The target was an SRPBCC domain-containing protein from Streptomyces microflavus.

Target sequence: MPTGLTRDAGWEIGASRTIHRSPQAVWEFITGPEGAALWLSAEGPLPKEKGAPYRTADGTRGEIRSYHPGDRVRLTHGTSTVQVTVTPGSSEGRAVLRFHQERLASAEEREERRTYWKGVLDRVEAELA

Starting minibinder sequence: MLTEEEIQELLDYYYKNKDKYNDGDYDTDDETSVVYAIVDDFLSQVDDFDWDDDDIQKIVRLIERLL

This is the structural model for those sequences.
Amino acid sequence: MPTGLTRDAGWEIGASRTIHRSPQAVWEFITGPEGAALWLSAEGPLPKEKGAPYRTADGTRGEIRSYHPGDRVRLTHGTSTVQVTVTPGSSEGRAVLRFHQERLASAEEREERRTYWKGVLDRVEAELA
Amino acid sequence: MLTEEEIQELLDYYYKNKDKYNDGDYDTDDETSVVYAIVDDFLSQVDDFDWDDDDIQKIVRLIERLL
Repeated sequence: MPTGLTRDAGWEIGASRTIHRSPQAVWEFITGPEGAALWLSAEGPLPKEKGAPYRTADGTRGEIRSYHPGDRVRLTHGTSTVQVTVTPGSSEGRAVLRFHQERLASAEEREERRTYWKGVLDRVEAELA
Repeated sequence: MLTEEEIQELLDYYYKNKDKYNDGDYDTDDETSVVYAIVDDFLSQVDDFDWDDDDIQKIVRLIERLL
């Protein structure tokens, strides 16, 4: 089975980065209007309840599948699923931010999404620096 | 990448926490998604390196074989 292909969830990819801010600060940015526009291209702040719809600037649609404040959110993004997770880092003032996307259609899309999420992490790190 | 000791710690973490990941956040019939989520959470607590997803996928496959 090729790397990144799952039995049950199509192709999947993840990327993570340690951010030198508290988990709460990272979470508030990621779910706020500036963050959501950055990583999701969302119009407005990320909705905070299961089943809530959202739209992106490019017309992609989705909905929140689960929401755990300060911890993680799963949402649909077109035909894919995205999860964002924030966990405490090894010391105070640090957090690990992870983006994971599954139900991608191909290995090519997986590589494009790897590049996208790494770019997102670079920008978030710069914004919160 | 992971040592034998770290693999055992991950297995212990999986068994301790797996029911948490079955509680509506993941498709409970999607075994790979659950294993990935648990490995992802375990590795997210290690901040020495940015984990490459290709390496994470190898760990997921290893854990799946050991379950």

All structures and outcomes below were computed, and none has been tested by experiment.

The first candidate edited the starting binder, which served as the template, from S to Y at position 33 and D to E at position 54. As a result, predicted affinity was lost. In the template, S33 on helix 2 hydrogen-bonded to target E102, and D54 on helix 3 formed salt bridges with target R110 and R114. The candidate could not be placed reliably on the target, so neither larger side chain could be singled out as the cause.

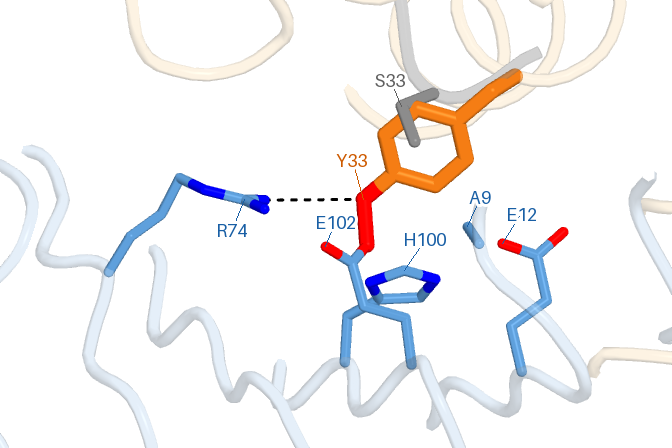
S to Y at position 33 near target H100 and E102, with the old side chain in gray, the new one in orange and target residues in blue. Only one of the repeated predictions is pictured each time, with dashes for its possible hydrogen bonds; only those that persist from model to model count as bonds in the text.

The effect of E to K at position 31, D to S at position 40 and R to D at position 61 on predicted binding was neutral. Binder position 31 had no stable contact in either form. S40 still lay against target R98 but lacked the salt bridge, and D61 gave up a hydrogen bond to the backbone of target L5. New contacts from binder K20 and Y21 to target R72, and from binder D25 to target R65, may have offset these losses. The template was kept.

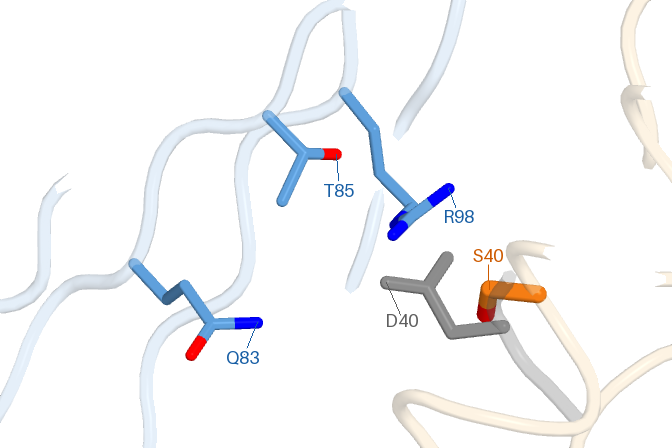
D to S at position 40, with target Q83, T85 and R98.

The binder bearing D to F at position 52 and D to T at position 53 was predicted to engage the target less tightly than the template. Loop residue D52 had paired with target R114, while D53 on helix 3 had paired with target R110 and hydrogen-bonded to the backbone of target G14. No dependable binding arrangement emerged, plausibly because neither replacement could supply a negative charge to these arginines.

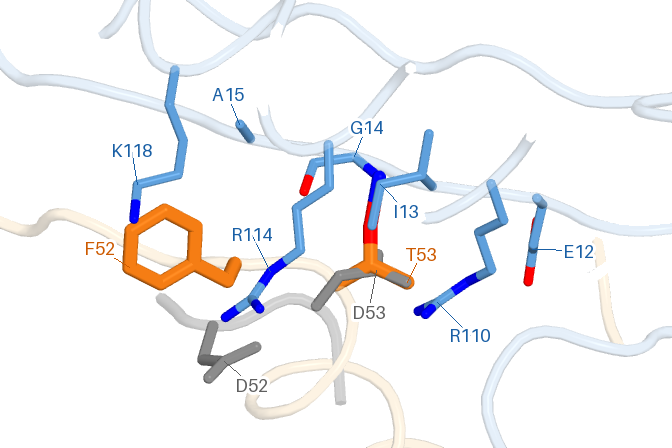
D to F at position 52 and D to T at position 53, with target G14, R110 and R114.

As a result of D to S at position 30, D to E at position 41 and Q to F at position 57, predicted affinity was gained. Loop residue D30 had sat close to the like charge of target D8, whereas S30 hydrogen-bonded to it. On helix 3, Q57 had touched target T3 and hydrogen-bonded to target E12, while the F57 ring lay along target T3, G4, L5, T6 and E12. E41 made no lasting contact. Relief of repulsion and broader packing could both have helped, but the edits were not separated and the binder also shifted on the target. This candidate became the template.

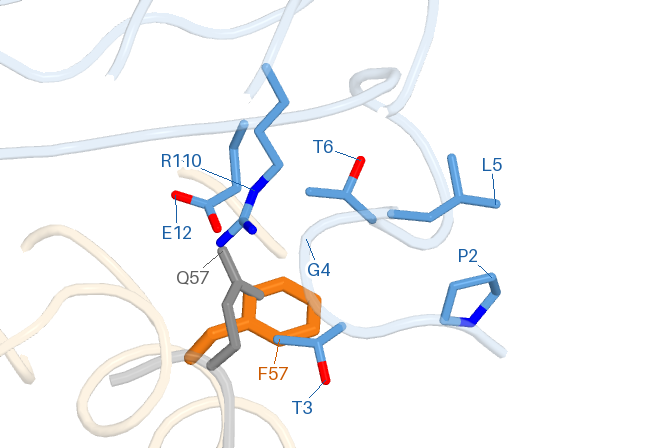
Q to F at position 57, with target T3 through T6 and E12.

The effect of S to T at position 44 on computed binding was neutral. This helix 2 residue kept its contact with target V96 and, with an added methyl group, also reached target T87. The extra packing apparently mattered little, and the edit was not retained.

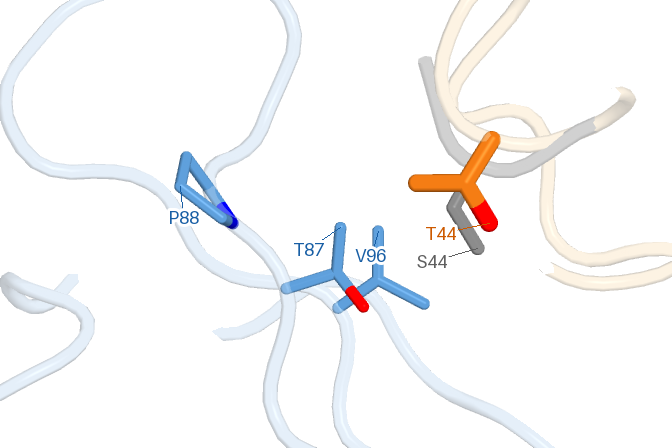
S to T at position 44, with target T87, P88 and V96.

The binder bearing K to Y at position 20 and D to Q at position 29 was predicted to engage the target far more tightly than the template. K20 on helix 1 had only grazed target D71, whereas Y20 hydrogen-bonded to it, packed against it and target R72, and made a backbone hydrogen bond to R72. In the loop, Q29 rested against target R74, giving up the salt bridges of D29 with target R74 and R103 but also its unfavorable proximity to target E102. Binder D23 gained hydrogen bonds to target S66 and H68. The share owed to each edit was unknown, and both passed into the new template.

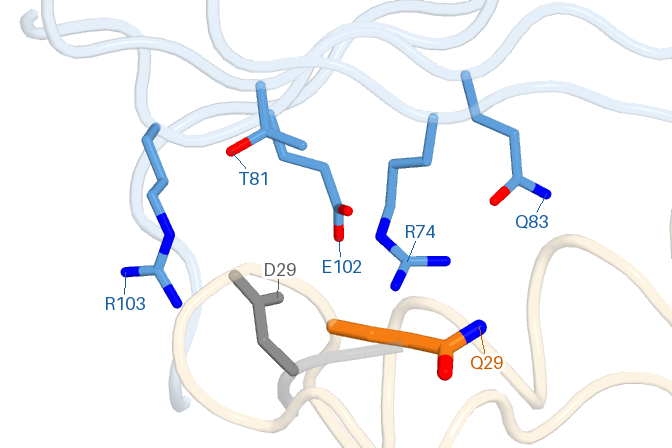
D to Q at position 29, with target R74, E102 and R103.

As a result of T to S at position 32, predicted affinity was neither gained nor lost. This helix 2 residue traded packing on target T6 and a hydrogen bond to target D8 for a hydrogen bond to target E12. Target E102 also switched partners, from binder S33 to S30. Either small hydroxyl side chain seemed able to find a partner here, and the template was unchanged.

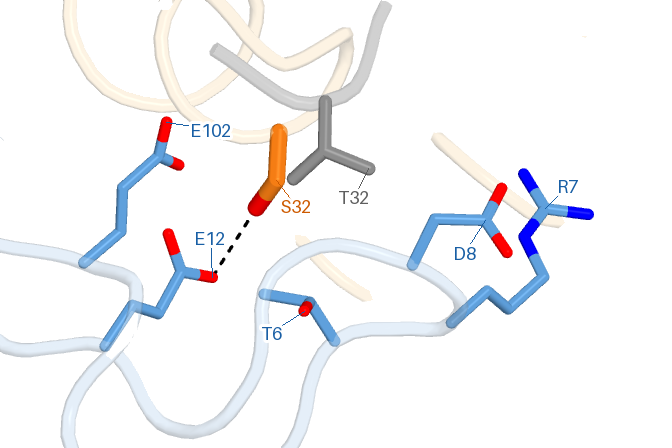
T to S at position 32, with target T6, D8 and E12.

The effect of D to Q at position 23 on predicted binding was strongly negative. Loop residue D23 had hydrogen-bonded to target S66 and H68 and formed salt bridges with target R72 and R74. Q23 only brushed S66, H68 and R72. A longer, uncharged side chain appeared to be a poor match for this basic, polar site.

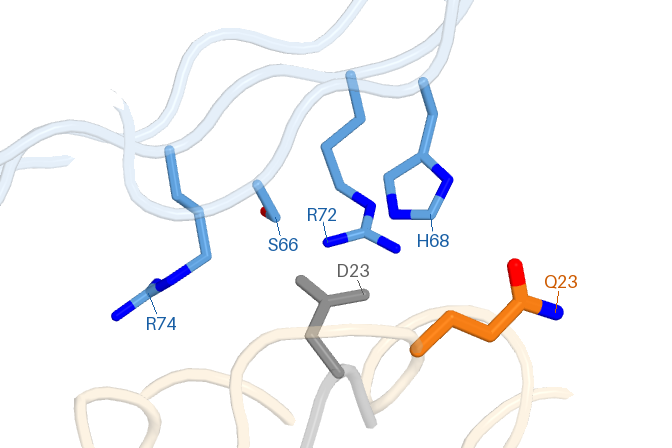
D to Q at position 23, with target S66, H68, R72 and R74.

The binder bearing Y to W at position 21 was expected to engage the target more tightly than the template. Y21 on helix 1 had packed against target R72, and W21 preserved that contact while extending to target T85. Aromatic rings lie well against arginine, and the larger indole probably helped by covering more of the neighboring strand surface. This candidate became the template.

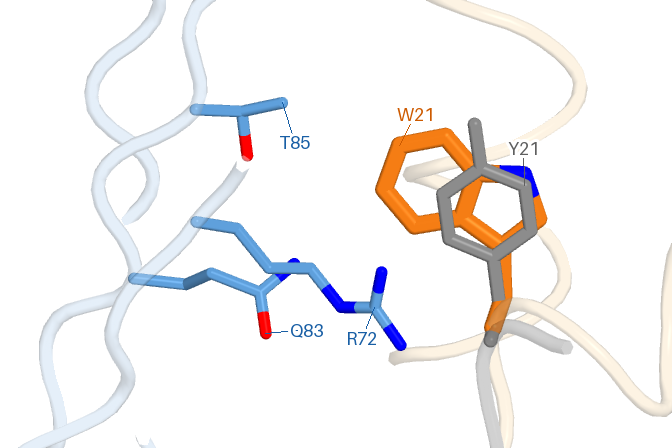
Y to W at position 21, with target R72, Q83 and T85.

As a result of Q to W at position 29, S to A at position 33 and R to L at position 61, much predicted affinity was lost. W29 packed against target R74 as Q29 had, and A33 could hydrogen-bond to target E102 only through its backbone. R61 on helix 3 had hydrogen-bonded to the backbone of target M1, P2 and L5, but L61 had no persistent contact. Removing these side-chain donors was a plausible cause, although no edit was isolated.

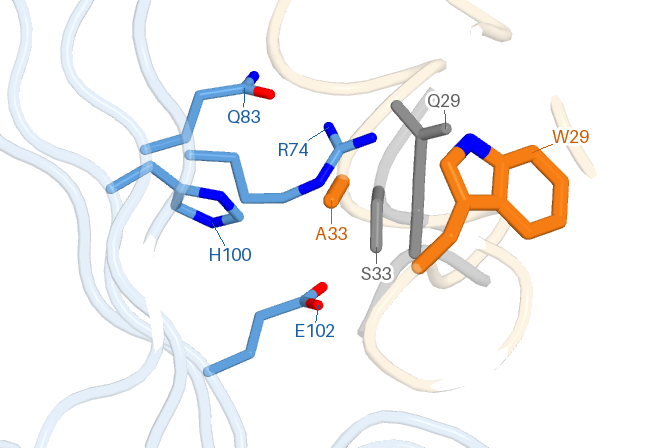
Q to W at position 29 and S to A at position 33, with target R74, H100 and E102.

The effect of D to L at position 54 and F to L at position 57 on modelled binding was strongly negative. D54 had paired with target R110 and R114, and F57 had covered the target's N-terminal loop. The candidate had no trustworthy placement, so its contacts could not be read. Loss of the charge, the ring or both may have unseated helix 3.

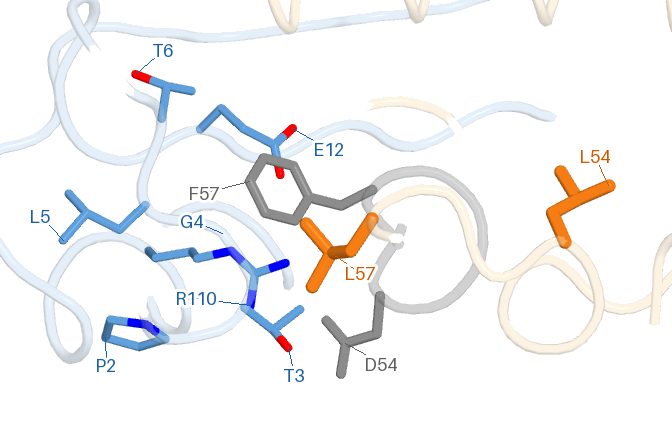
D to L at position 54 and F to L at position 57, laid onto the earlier design's pose, with target T3 through T6, E12 and R110.

The binder bearing D to E at position 23 was predicted to engage the target far less tightly than the template. E23 kept the salt bridge with target R72 and the hydrogen bond to target H68, but no longer touched target S66. Binder S30 also lost its hydrogen bond to target D8, and binder F57 its contact with target L5. Together with the glutamine result, this suggested that charge was not enough and that the site required the short reach of aspartate.

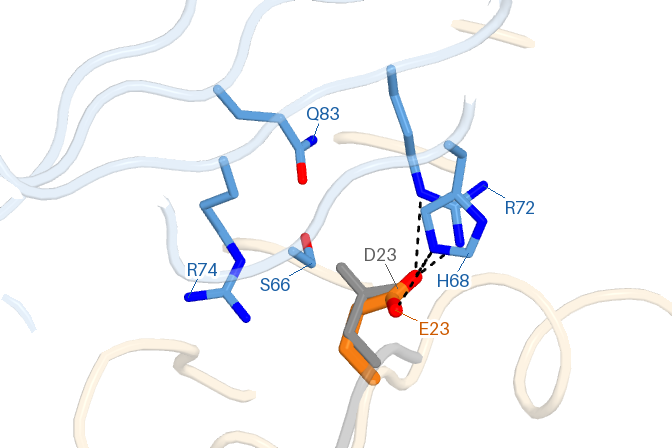
D to E at position 23, with target S66, H68, R72 and R74.

As a result of R to D at position 61, predicted affinity was sharply reduced. Aspartate cannot donate hydrogen bonds to backbone carbonyls, and the links to target M1, P2 and L5 disappeared. The same edit had been part of a neutral candidate earlier, when R61 bonded only to L5. The arginine may have become more important once it held more of the target's N-terminus, or the earlier accompanying edits may have masked the cost.

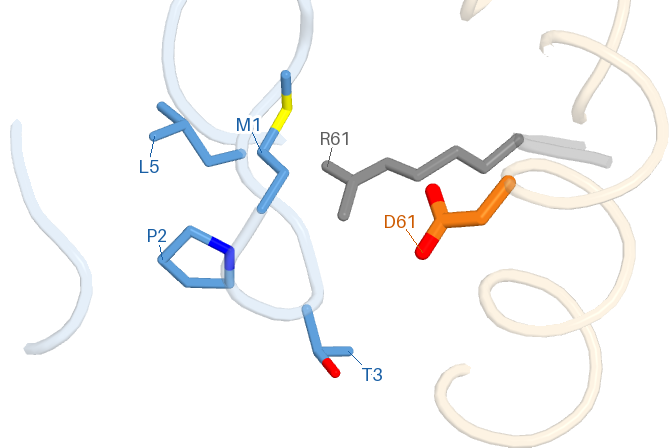
R to D at position 61, with target M1, P2, T3 and L5.

The effect of Y to D at position 36 and F to W at position 57 on predicted binding was negative. Y36 on helix 2 had packed against target E12 and H100, whereas D36 kept the H100 contact but brought a like charge close to E12. W57 reached target M1 and P2 and hydrogen-bonded to the backbone of target L5, but left target T6, and binder R61 lost its own bond to L5. Either the repulsion or the rearrangement around the larger ring could have been responsible.

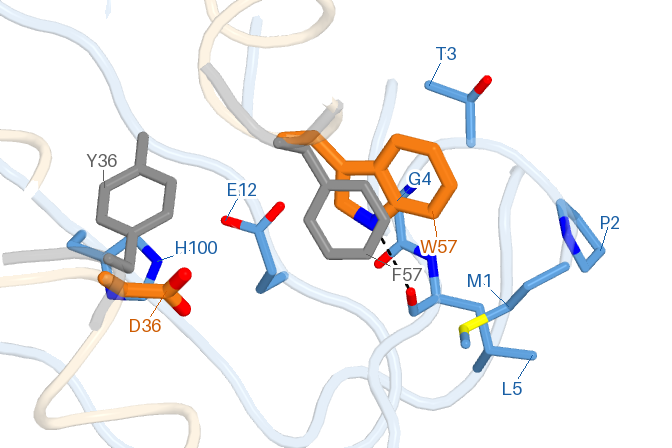
Y to D at position 36 and F to W at position 57, with target M1 through L5, E12 and H100.

The binder bearing Y to F at position 36 and D to Q at position 50 was computed to engage the target about as tightly as the template. F36 preserved the packing against target E12 and H100, suggesting that the tyrosine hydroxyl was dispensable. In the loop, Q50 touched target R17, where D50 had made no regular contact. Neither edit was carried forward.

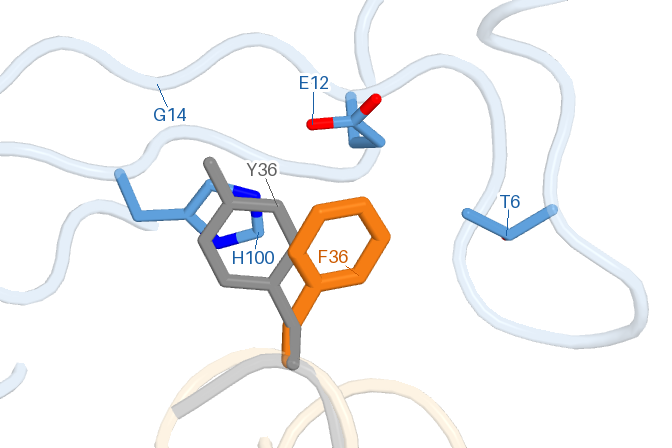
Y to F at position 36, with target E12, G14 and H100.

As a result of D to S at position 50 and D to L at position 53, predicted affinity was lost. Binder position 50 had no consistent partner before or after. L53 moved onto target A15, R114 and K118, abandoning the salt bridge with target R110 and the hydrogen bond to the backbone of target G14. Although D53 had sat near the like charge of target E12, its polar contacts seemed to be worth more than the leucine's packing.

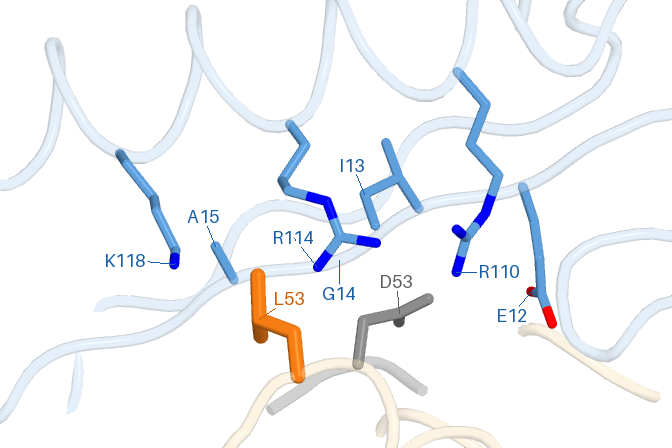
D to L at position 53, with target G14, A15, R110, R114 and K118.

The effect of Q to E at position 29 and D to S at position 40 on predicted binding was strongly negative. E29 added a salt bridge with target R74, while S40 replaced the salt bridge to target R98 with hydrogen bonds. Elsewhere, binder D27, S30 and Y36 lost contacts with target R103, D8 and E12, respectively. The local exchanges did not explain so large a decline, and S40 had been tolerated in an earlier combination.

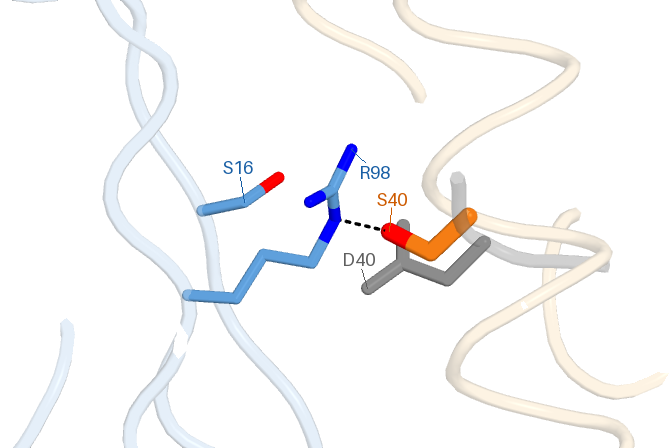
D to S at position 40, with target S16 and R98.

The binder bearing D to Q at position 23, D to Q at position 25 and D to E at position 40 was predicted to engage the target far less tightly than the template. Q23 made no sustained contact. Q25 turned toward target S66 and H68, forfeiting the salt bridge with target R65, while E40 kept the one with target R98. Binder Y20 and W21 also lost contacts with target R72 and T85, respectively. The earlier single edits at position 23 suggested that losing D23 could have been sufficient.

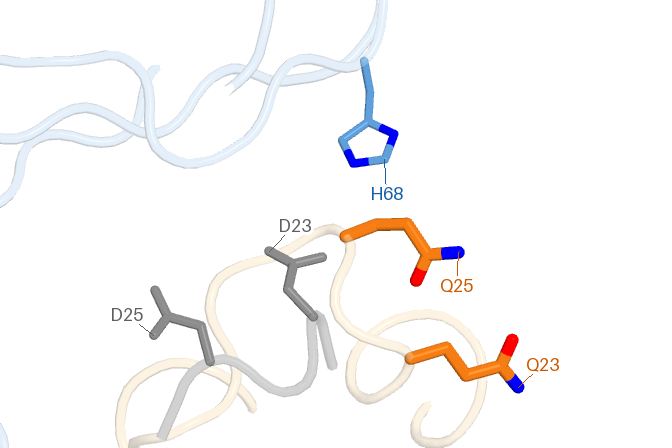
D to Q at positions 23 and 25, with the old binder laid onto the new pose and target H68 drawn.

As a result of D to G at position 54, much predicted affinity was lost. Glycine removed the salt bridges with target R110 and R114 and kept only marginal contact with target T3. It may also have destabilized helix 3. Glutamate and leucine here had both appeared in poorer candidates, though with other edits, which was consistent with a need for a short acidic side chain.

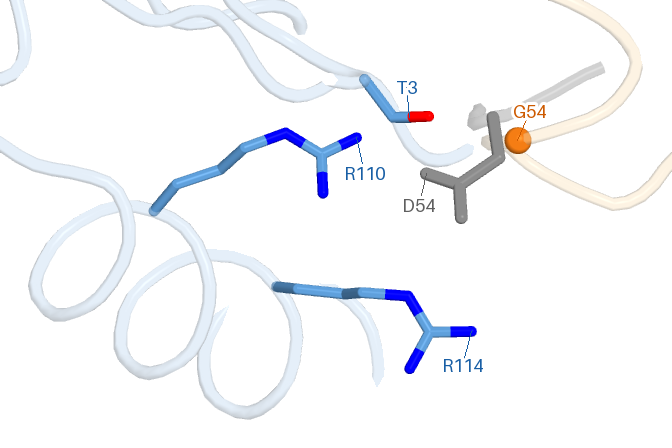
D to G at position 54, with target T3, R110 and R114.

The best design overall was the template established by Y to W at position 21. It also carried Y20, Q29, S30, E41 and F57, had a confidently modelled interface, and was predicted to bind far better than the starting design.

Final sequence: MLTEEEIQELLDYYYKNKDYWNDGDYDTQSETSVVYAIVDEFLSQVDDFDWDDDDIFKIVRLIERLL

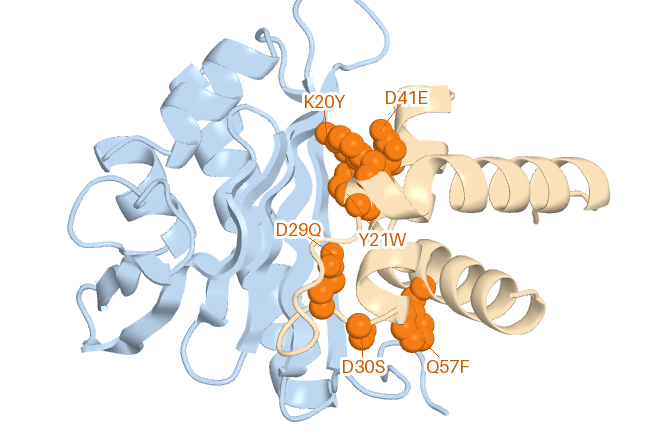
The final complex, with the target in pale blue, the binder in pale orange and side chains that differ from the start as orange spheres.

Against this target, the predictions favored short acidic side chains facing its arginines. The clearest cases were binder D23, at target S66, H68 and R72, and binder D54, at target R110 and R114, with less direct support for binder D53 beside target R110 and G14. Aromatic residues were favored on the target's strands and N-terminal loop: tryptophan at binder position 21 against R72 and T85 and, on evidence from combined edits, tyrosine at 20 against D71, tyrosine or phenylalanine at 36 against E12 and H100, and phenylalanine at 57 along T3 to T6. Binder R61 supplied the donors for the target's N-terminal backbone, while positions 32 and 44 accepted either serine or threonine.

The predictions disfavored lengthening or neutralizing D23, removing the charge of D54 and replacing R61 in the final interface. More tentatively, they disfavored acids at binder positions 29, 30 and 36, near target E102, D8 and E12, respectively. Negative charge appeared useful where it fitted closely against a basic residue, but an added salt bridge did not by itself signal better predicted binding.